Biochemist: The target is a bacterial protein containing a tyrosine-protein phosphatase domain. Its sequence, which may cover just one domain, is: MLTEILSGLWIGNINDSYNEDFYKDNLITIAINCTNDQSFLDLPNLKKLRVPLSINLNPESDMFLLRKSMNKIINFIHQNIESNNILLFCYNGLSISPLICAIYIIHFGNISKDNIRDILKSKNENICLDFDLSMFEL

The starting design is an 83-residue minibinder: SSREELREAIARLKERMKERREEIKELEEILQNKGLSSPEIIELFQELVELHRENREDRFEAMAAAEELDGDDFDGEDLFGDQ

Structure prediction before any mutation:
């Protein structure tokens, strides 16, 4: 469930996001919550970013929000990844949070979008990146 | 450790991180090439992640040393680079 995609960048589902021992053991200081209705774990000094997506992604409203917000999200990761450990979570931990990682790696890691699915699957075989990545302009 | 030793340690860490950023750029150039096999891509990406992990460790150590100096002059601007 919990998967470290890059050093200091973790993805997981909602249950993973409530695992207090994980935050302590891995020094998680930043949480990116890709749900519109689930709370953050109540920890002191946790930096929080909410991306309020619905559990059943509405192709009009949720995908529009994600497209408009993607640059802000990946820049937030980029600004913080060198000095923090980040948990990026969504409802199932296998679609939205990997998508954001994919776009981050393509944009800031200079990795071809043709290669990103193989890279992410090598980290967690259950990742389902069933999106048109060209929608999120590099 | 004296303040002089802390300043020298920070400078050494910054220099090491700068050298490692050059290695990172070389790997990124390779990974932009089309025609790589899937095992090659995965292996090279793992190397890239390891270089970034090493830079992050040096960054945390430099920040700890700077905090001991009780100064804010240690700015991470030069330490932020690639992913």
């Amino acid at each position: 469930m919990l998967t470290e995609i890059l050093s200091g960048l973790w993805i997981g589902n909602i249950n993973d996001s409530y695992n207090e021992d994980f935050y302590k053991d891995n020094l998680i200081t930043i949480a990116i919550n890709c749900t519109n209705d689930q709370s953050f774990l109540d920890l002191p000094n946790l930096k929080k970013l909410r991306v309020p997506l619905s559990i059943n992604l509405n192709p009009e409203s949720d995908m529009f929000l994600l497209r408009k917000s993607m640059n802000k999200i990946i820049n937030f990761i980029h600004q913080n990844i060198e000095s923090n450990n980040i948990l990026l979570f969504c409802y199932n931990g296998l679609s939205i949070s990997p998508l954001i990682c994919a776009i981050y790696i393509i944009h800031f890691g200079n990795i071809s979008k043709d290669n990103i699915r193989d890279i992410l699957k090598s980290k967690n075989e259950n990742i389902c990146l069933d999106f048109d990545l060209s929608m999120f302009e590099l | 450790s004296s303040r002089e030793e802390l300043r020298e340690a920070i400078a050494r860490l910054k220099e090491r991180m700068k050298e490692r950023r050059e290695e990172i750029k070389e790997l990124e150039e390779i990974l932009q090439n089309k025609g790589l096999s899937s095992p090659e891509i995965i292996e090279l990406f793992q190397e890239l992640v390891e270089l970034h992990r090493e830079n992050r460790e040096d960054r945390f150590e430099a920040m700890a040393a700077a905090e001991e100096l009780d100064g804010d002059d240690f700015d991470g601007e030069d330490l932020f680079g690639d992913q």

What is the site like?

Structural biologist: On the target, it takes in a strand and loop around Leu6 and Ser7, the stretch from His78 to Asn85, and helices and a loop between Tyr104 and Lys123. Every structure and binding outcome here comes from a prediction model, and none is measured.

Biochemist: What does V49N do, in the binder's second helix?

Structural biologist: The modelled interface improves. Val49 rests against the target's Leu6. Asn49 keeps that contact and adds a hydrogen bond to the backbone of neighbouring Ser7, which valine's side chain cannot make. That seems to outweigh a lost hydrogen bond between binder Ser38 and target Asp118. This variant becomes the baseline.

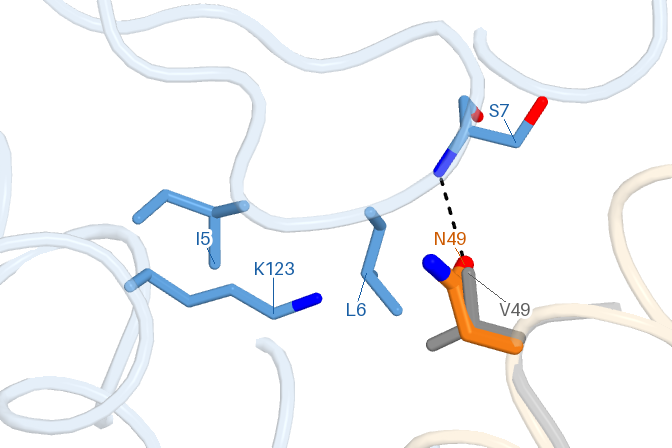
V49N beside target Leu6 and Ser7, with the old side chain gray, the new one orange and target residues blue. Each close-up shows one of several predicted models, with close polar atoms joined by dashes; only those that persist from model to model count as bonds in the text.

Biochemist: And H52F, a turn further along?

Structural biologist: Predicted affinity is higher. His52 touches target Ser7 and hydrogen-bonds to its backbone. Phe52 gives up the bond but lies against Leu6 and Ile81 as well as Ser7, so a nonpolar ring apparently suits this patch better. H52F joins V49N in the baseline.

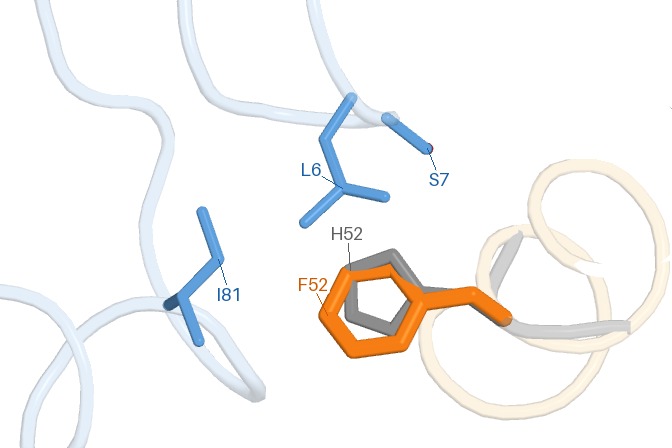
H52F with target Leu6, Ser7 and Ile81.

Biochemist: How does R56I fare, on the same helix?

Structural biologist: The modelled interface deteriorates sharply. Arg56 hydrogen-bonds to the target backbone at Ser7, Ile81 and Asn84, and also to the Ser7 and Asn85 side chains. Isoleucine has neither the reach nor the donor groups for that network, which probably explains why the variant cannot be placed reliably on the target.

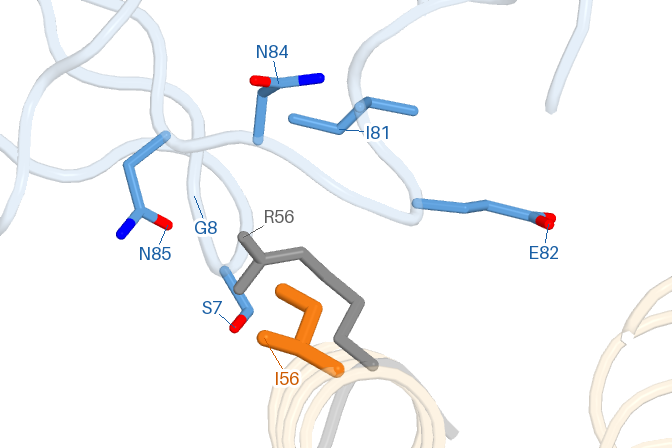
R56I laid onto the earlier design's pose, near target Ser7, Ile81, Asn84 and Asn85.

Biochemist: What about returning to position 49 with N49W?

Structural biologist: Predicted affinity is far lower. Asn49 fits against target Leu6 while bonding to the Ser7 backbone, but with tryptophan no dependable binding arrangement emerges. The indole may simply be too large for a spot that accommodates valine or asparagine.

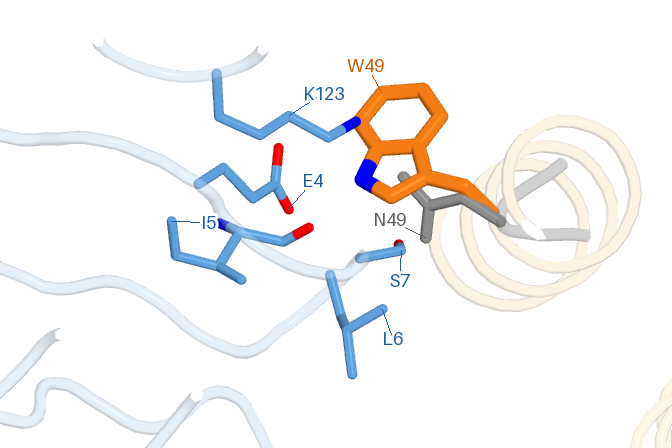
N49W near target Ile5, Leu6, Ser7 and Lys123.

Biochemist: What happens with R53T, also in the second helix?

Structural biologist: There is a large drop in predicted affinity. Arg53 leans on target Ser7, and Thr53 hydrogen-bonds to it instead. However, the binder's adjacent Phe52 loses contact with Ser7 and Ile81, which may cost more than the new bond provides.

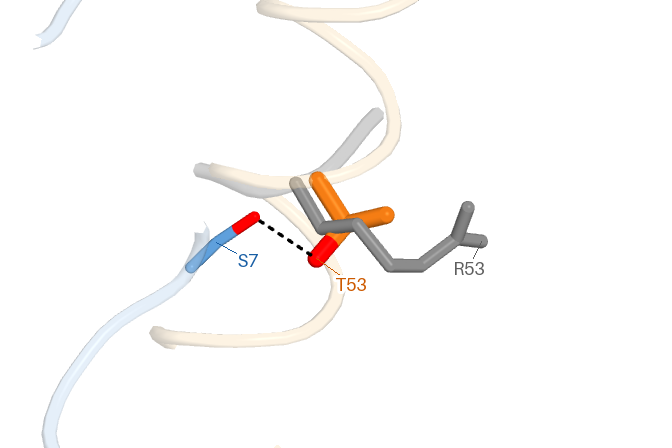
R53T beside target Ser7.

Biochemist: And R56L?

Structural biologist: The modelled interface deteriorates severely, leaving the binder's placement uncertain. Leucine branches differently from isoleucine, but is equally unable to replace arginine's hydrogen bonds around target Ser7 and Asn85. Both mutations suggest that this position needs a long, polar side chain.

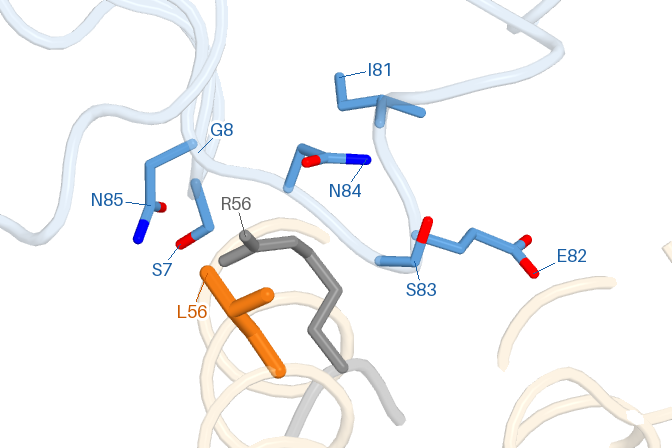
R56L among target Ser7, Ile81, Asn84 and Asn85.

Biochemist: What does L36H do, in the loop between the binder's first and second helices?

Structural biologist: Predicted affinity is lower. Leu36 only grazes target Asn115, and His36 makes no lasting contact. Binder Ser38 regains its bond to Asp118, but Gln32 loses its bond to the target's Asn110 backbone, Phe45 its contact with Ile111, and Phe52 its contact with Ser7. The loop may influence how both helices sit.

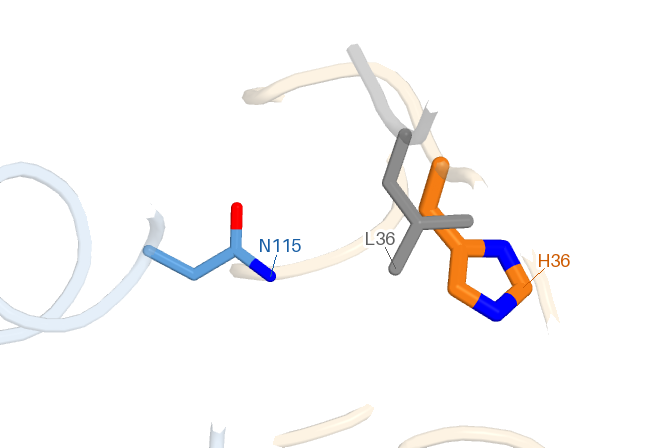
L36H near target Asn115.

Biochemist: How about an aromatic ring at 53, R53F?

Structural biologist: The modelled interface deteriorates. Phe53 only brushes target Ser7, where arginine rests against it. As with threonine, binder Phe52 comes away from Ser7 and Ile81, so the harm again seems to pass through the neighbouring residue.

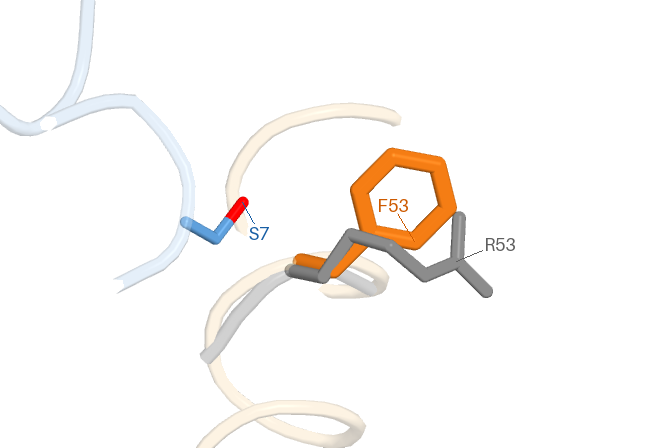
R53F next to target Ser7.

Biochemist: In the first helix, what is the effect of E28W?

Structural biologist: Predicted affinity is much lower. Glu28 touches target Gly109, while Trp28 reaches Ile105 and Ile111 as well. Yet binder Phe52 loses Ser7 and Ile81. The bulky ring plausibly gains its local contacts by shifting the binder away from another part of the site.

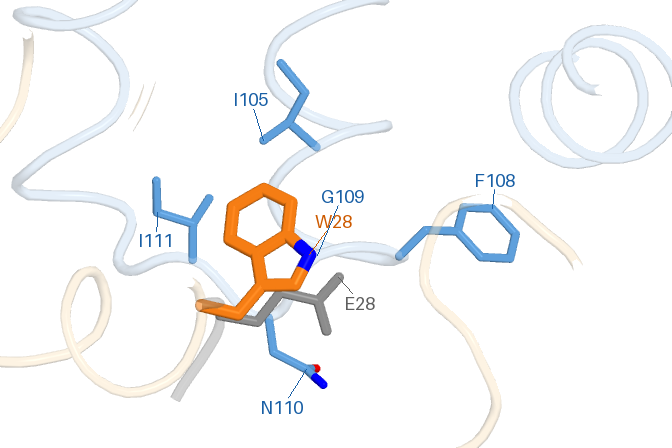
E28W with target Ile105, Gly109 and Ile111.

Biochemist: And R53L?

Structural biologist: The modelled interface deteriorates greatly. Leu53 lies against target Ser7 just as arginine does, so its own contact doesn't explain the result. The likelier cause is that binder Phe52 once more parts from Ser7 and Ile81.

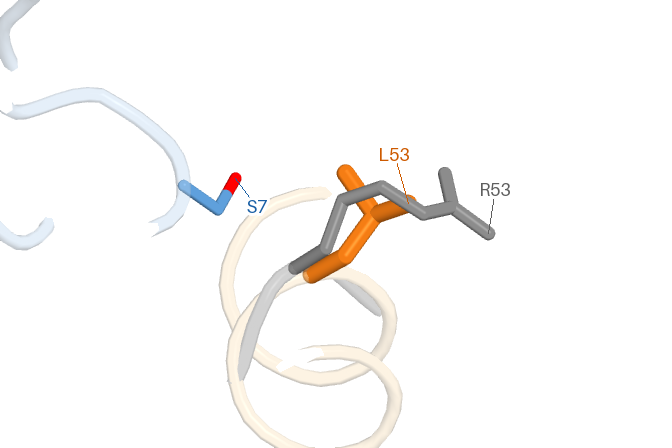
R53L alongside target Ser7.

Biochemist: What if that side chain goes altogether, with R53G?

Structural biologist: Predicted affinity is about the same, and the baseline keeps Arg53. Gly53 hardly reaches target Ser7, so arginine's contact looks dispensable. Unlike threonine, phenylalanine and leucine, glycine leaves the contacts of binder Phe52 intact. That supports the idea that position 53 matters mainly through its effect on that ring.

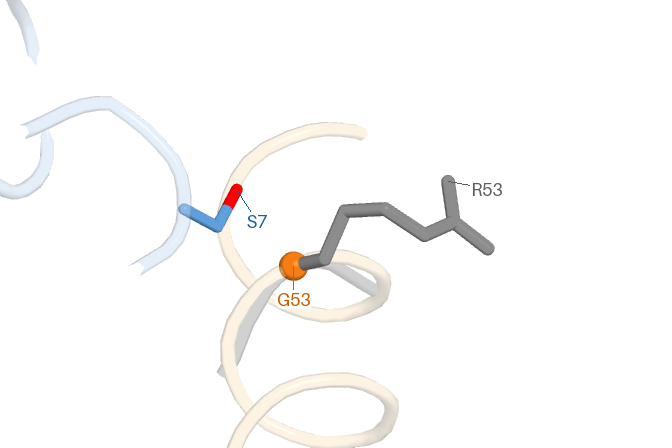
R53G near target Ser7.

Biochemist: Back in the loop, how does L36V do?

Structural biologist: It lowers predicted affinity. Valine, like leucine, makes only glancing contact with target Asn115, and binder Ser38 recovers its hydrogen bond to Asp118. The contacts don't account for this decline.

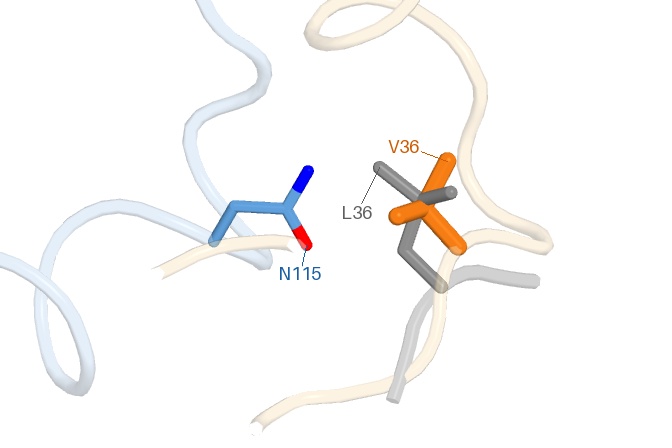
L36V beside target Asn115.

Biochemist: What about reversing a charge in that loop, K34E?

Structural biologist: The modelled interface deteriorates. Lys34 forms a salt bridge with target Asp114, whereas Glu34 finds no stable partner. Losing that attraction, and putting a negative charge near another, is the likely reason.

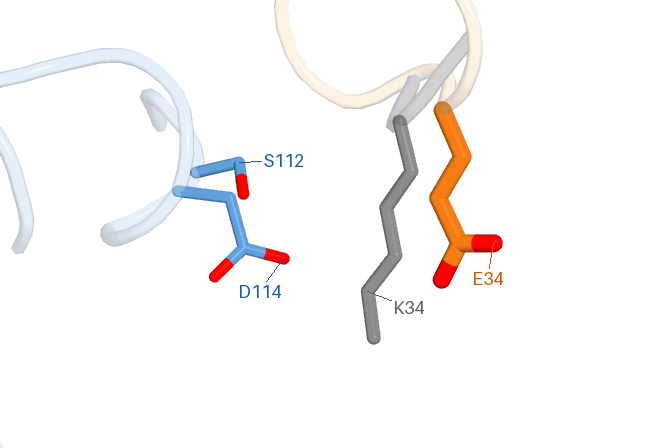
K34E with target Ser112 and Asp114.

Biochemist: And E28Q, in the first helix?

Structural biologist: Predicted affinity is higher. Gln28 keeps glutamate's contact with target Gly109 and adds a hydrogen bond to its backbone. The amide is nearly the same size as the carboxylate but can donate to a backbone carbonyl, which probably helps. Binder Ile41 also gains contact with target Asp118. The baseline now carries E28Q+V49N+H52F.

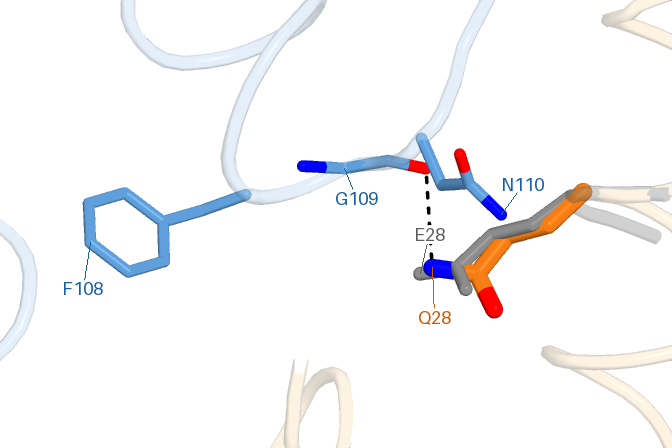
E28Q by target Phe108, Gly109 and Asn110.

Biochemist: What does Q32S do, a turn along that helix?

Structural biologist: The modelled interface holds roughly level, so Gln32 stays. Glutamine hydrogen-bonds to both the backbone and side chain of target Asn110, while Ser32 merely touches that residue. Those bonds seem to add little, perhaps because water can satisfy the same groups.

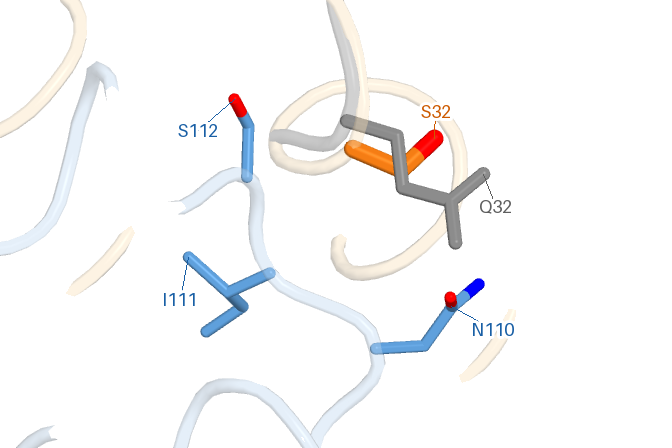
Q32S near target Asn110, Ile111 and Ser112.

Biochemist: How does the loop take K34P?

Structural biologist: Predicted affinity is lower. Pro34 still touches target Asp114 but cannot form lysine's salt bridge. Proline may also constrain the loop, though the missing positive charge would explain both this variant and K34E.

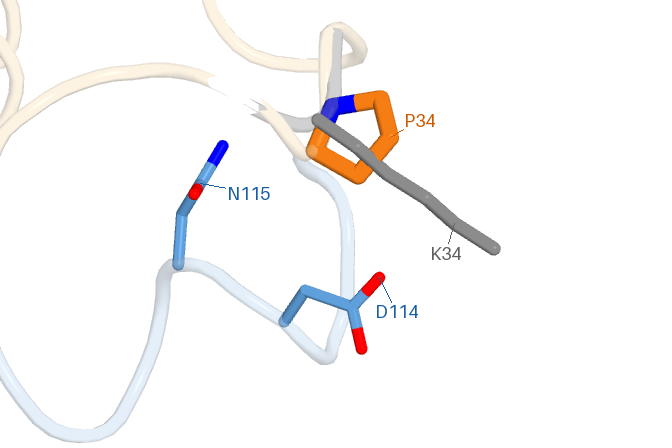
K34P with target Asp114 and Asn115.

Biochemist: And next door, N33K?

Structural biologist: Predicted affinity is essentially unchanged. Binder residue 33 hydrogen-bonds to target Asn115 through its own backbone, and lysine does so just as asparagine does. That is presumably why the swap matters little. The baseline keeps Asn33.

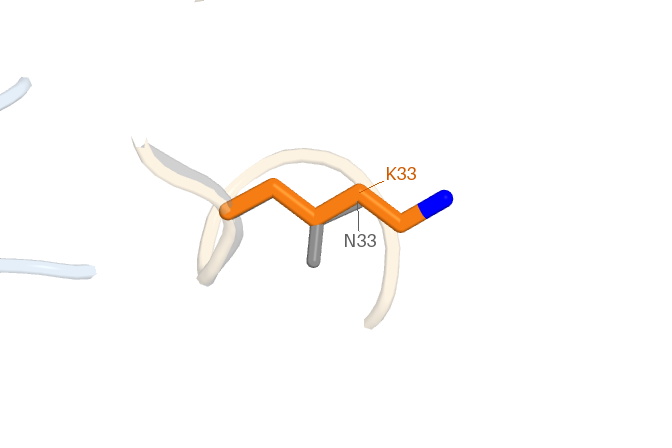
N33K, with no target residue close enough to be drawn.

Biochemist: In the second helix, what comes of F45Y?

Structural biologist: The modelled interface is about as good as before, and Phe45 is retained. It nestles among the target's Leu6, Ile105, Ile111, Ile119 and Lys123. Tyr45 loses Leu6 and Ile105 but hydrogen-bonds to the backbone of target Ile5, apparently an even trade.

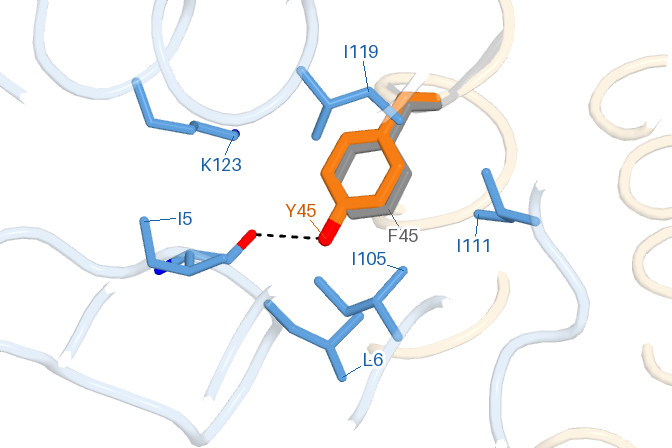
F45Y among target Ile5, Leu6, Ile105, Ile111, Ile119 and Lys123.

Biochemist: And F45N?

Structural biologist: Predicted affinity falls steeply, and the binder no longer has a well-defined position on the target. A small, polar asparagine probably cannot fill the largely hydrophobic pocket around target Ile111 and Ile119 that either aromatic ring occupies.

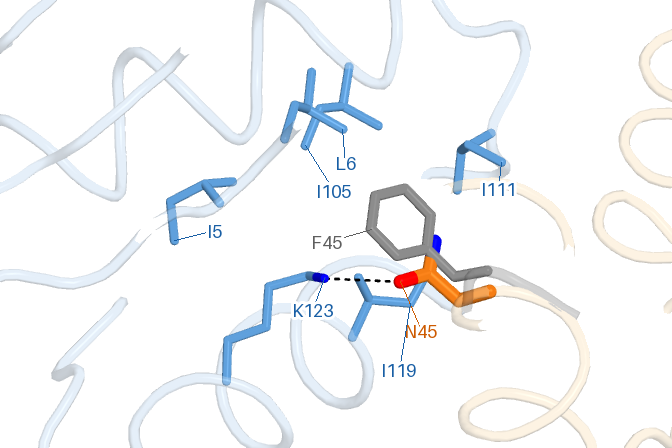
F45N with target Leu6, Ile105, Ile111 and Ile119.

Biochemist: Which design is best overall?

Structural biologist: It is E28Q+V49N+H52F, with a confidently modelled interface and far higher predicted affinity than the start. Its sequence is: SSREELREAIARLKERMKERREEIKELQEILQNKGLSSPEIIELFQELNELFRENREDRFEAMAAAEELDGDDFDGEDLFGDQ

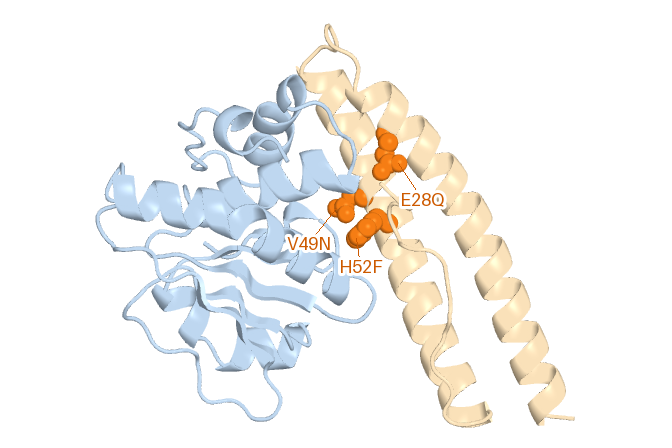
The whole final complex, with the target pale blue, the binder pale orange and the side chains of E28Q+V49N+H52F as orange spheres.

Biochemist: So what does this target want from a binder?

Structural biologist: The predictions favor a helix that combines aromatic packing with hydrogen bonds to the target's backbone. That means phenylalanine or tyrosine at binder position 45 for the pocket around Ile111 and Ile119, and phenylalanine at 52 against Leu6 and Ile81. Between the rings, a compact asparagine at 49 bonds to target Ser7, and beyond them arginine at 56 links Ser7 with the Ile81 to Asn85 stretch.

Elsewhere on the binder, they favor glutamine at 28 for the target's Gly109 backbone, lysine at 34 opposite Asp114, and leucine at 36, for less clear reasons. Serine at 32, lysine at 33 and glycine at 53 are tolerated.

They argue against aliphatic replacements at 56, a small polar residue at 45, tryptophan at 28 or 49, and removing the positive charge at 34. They also disfavor mutations that pull Phe52 away from the target, even when the new side chain gains contacts of its own.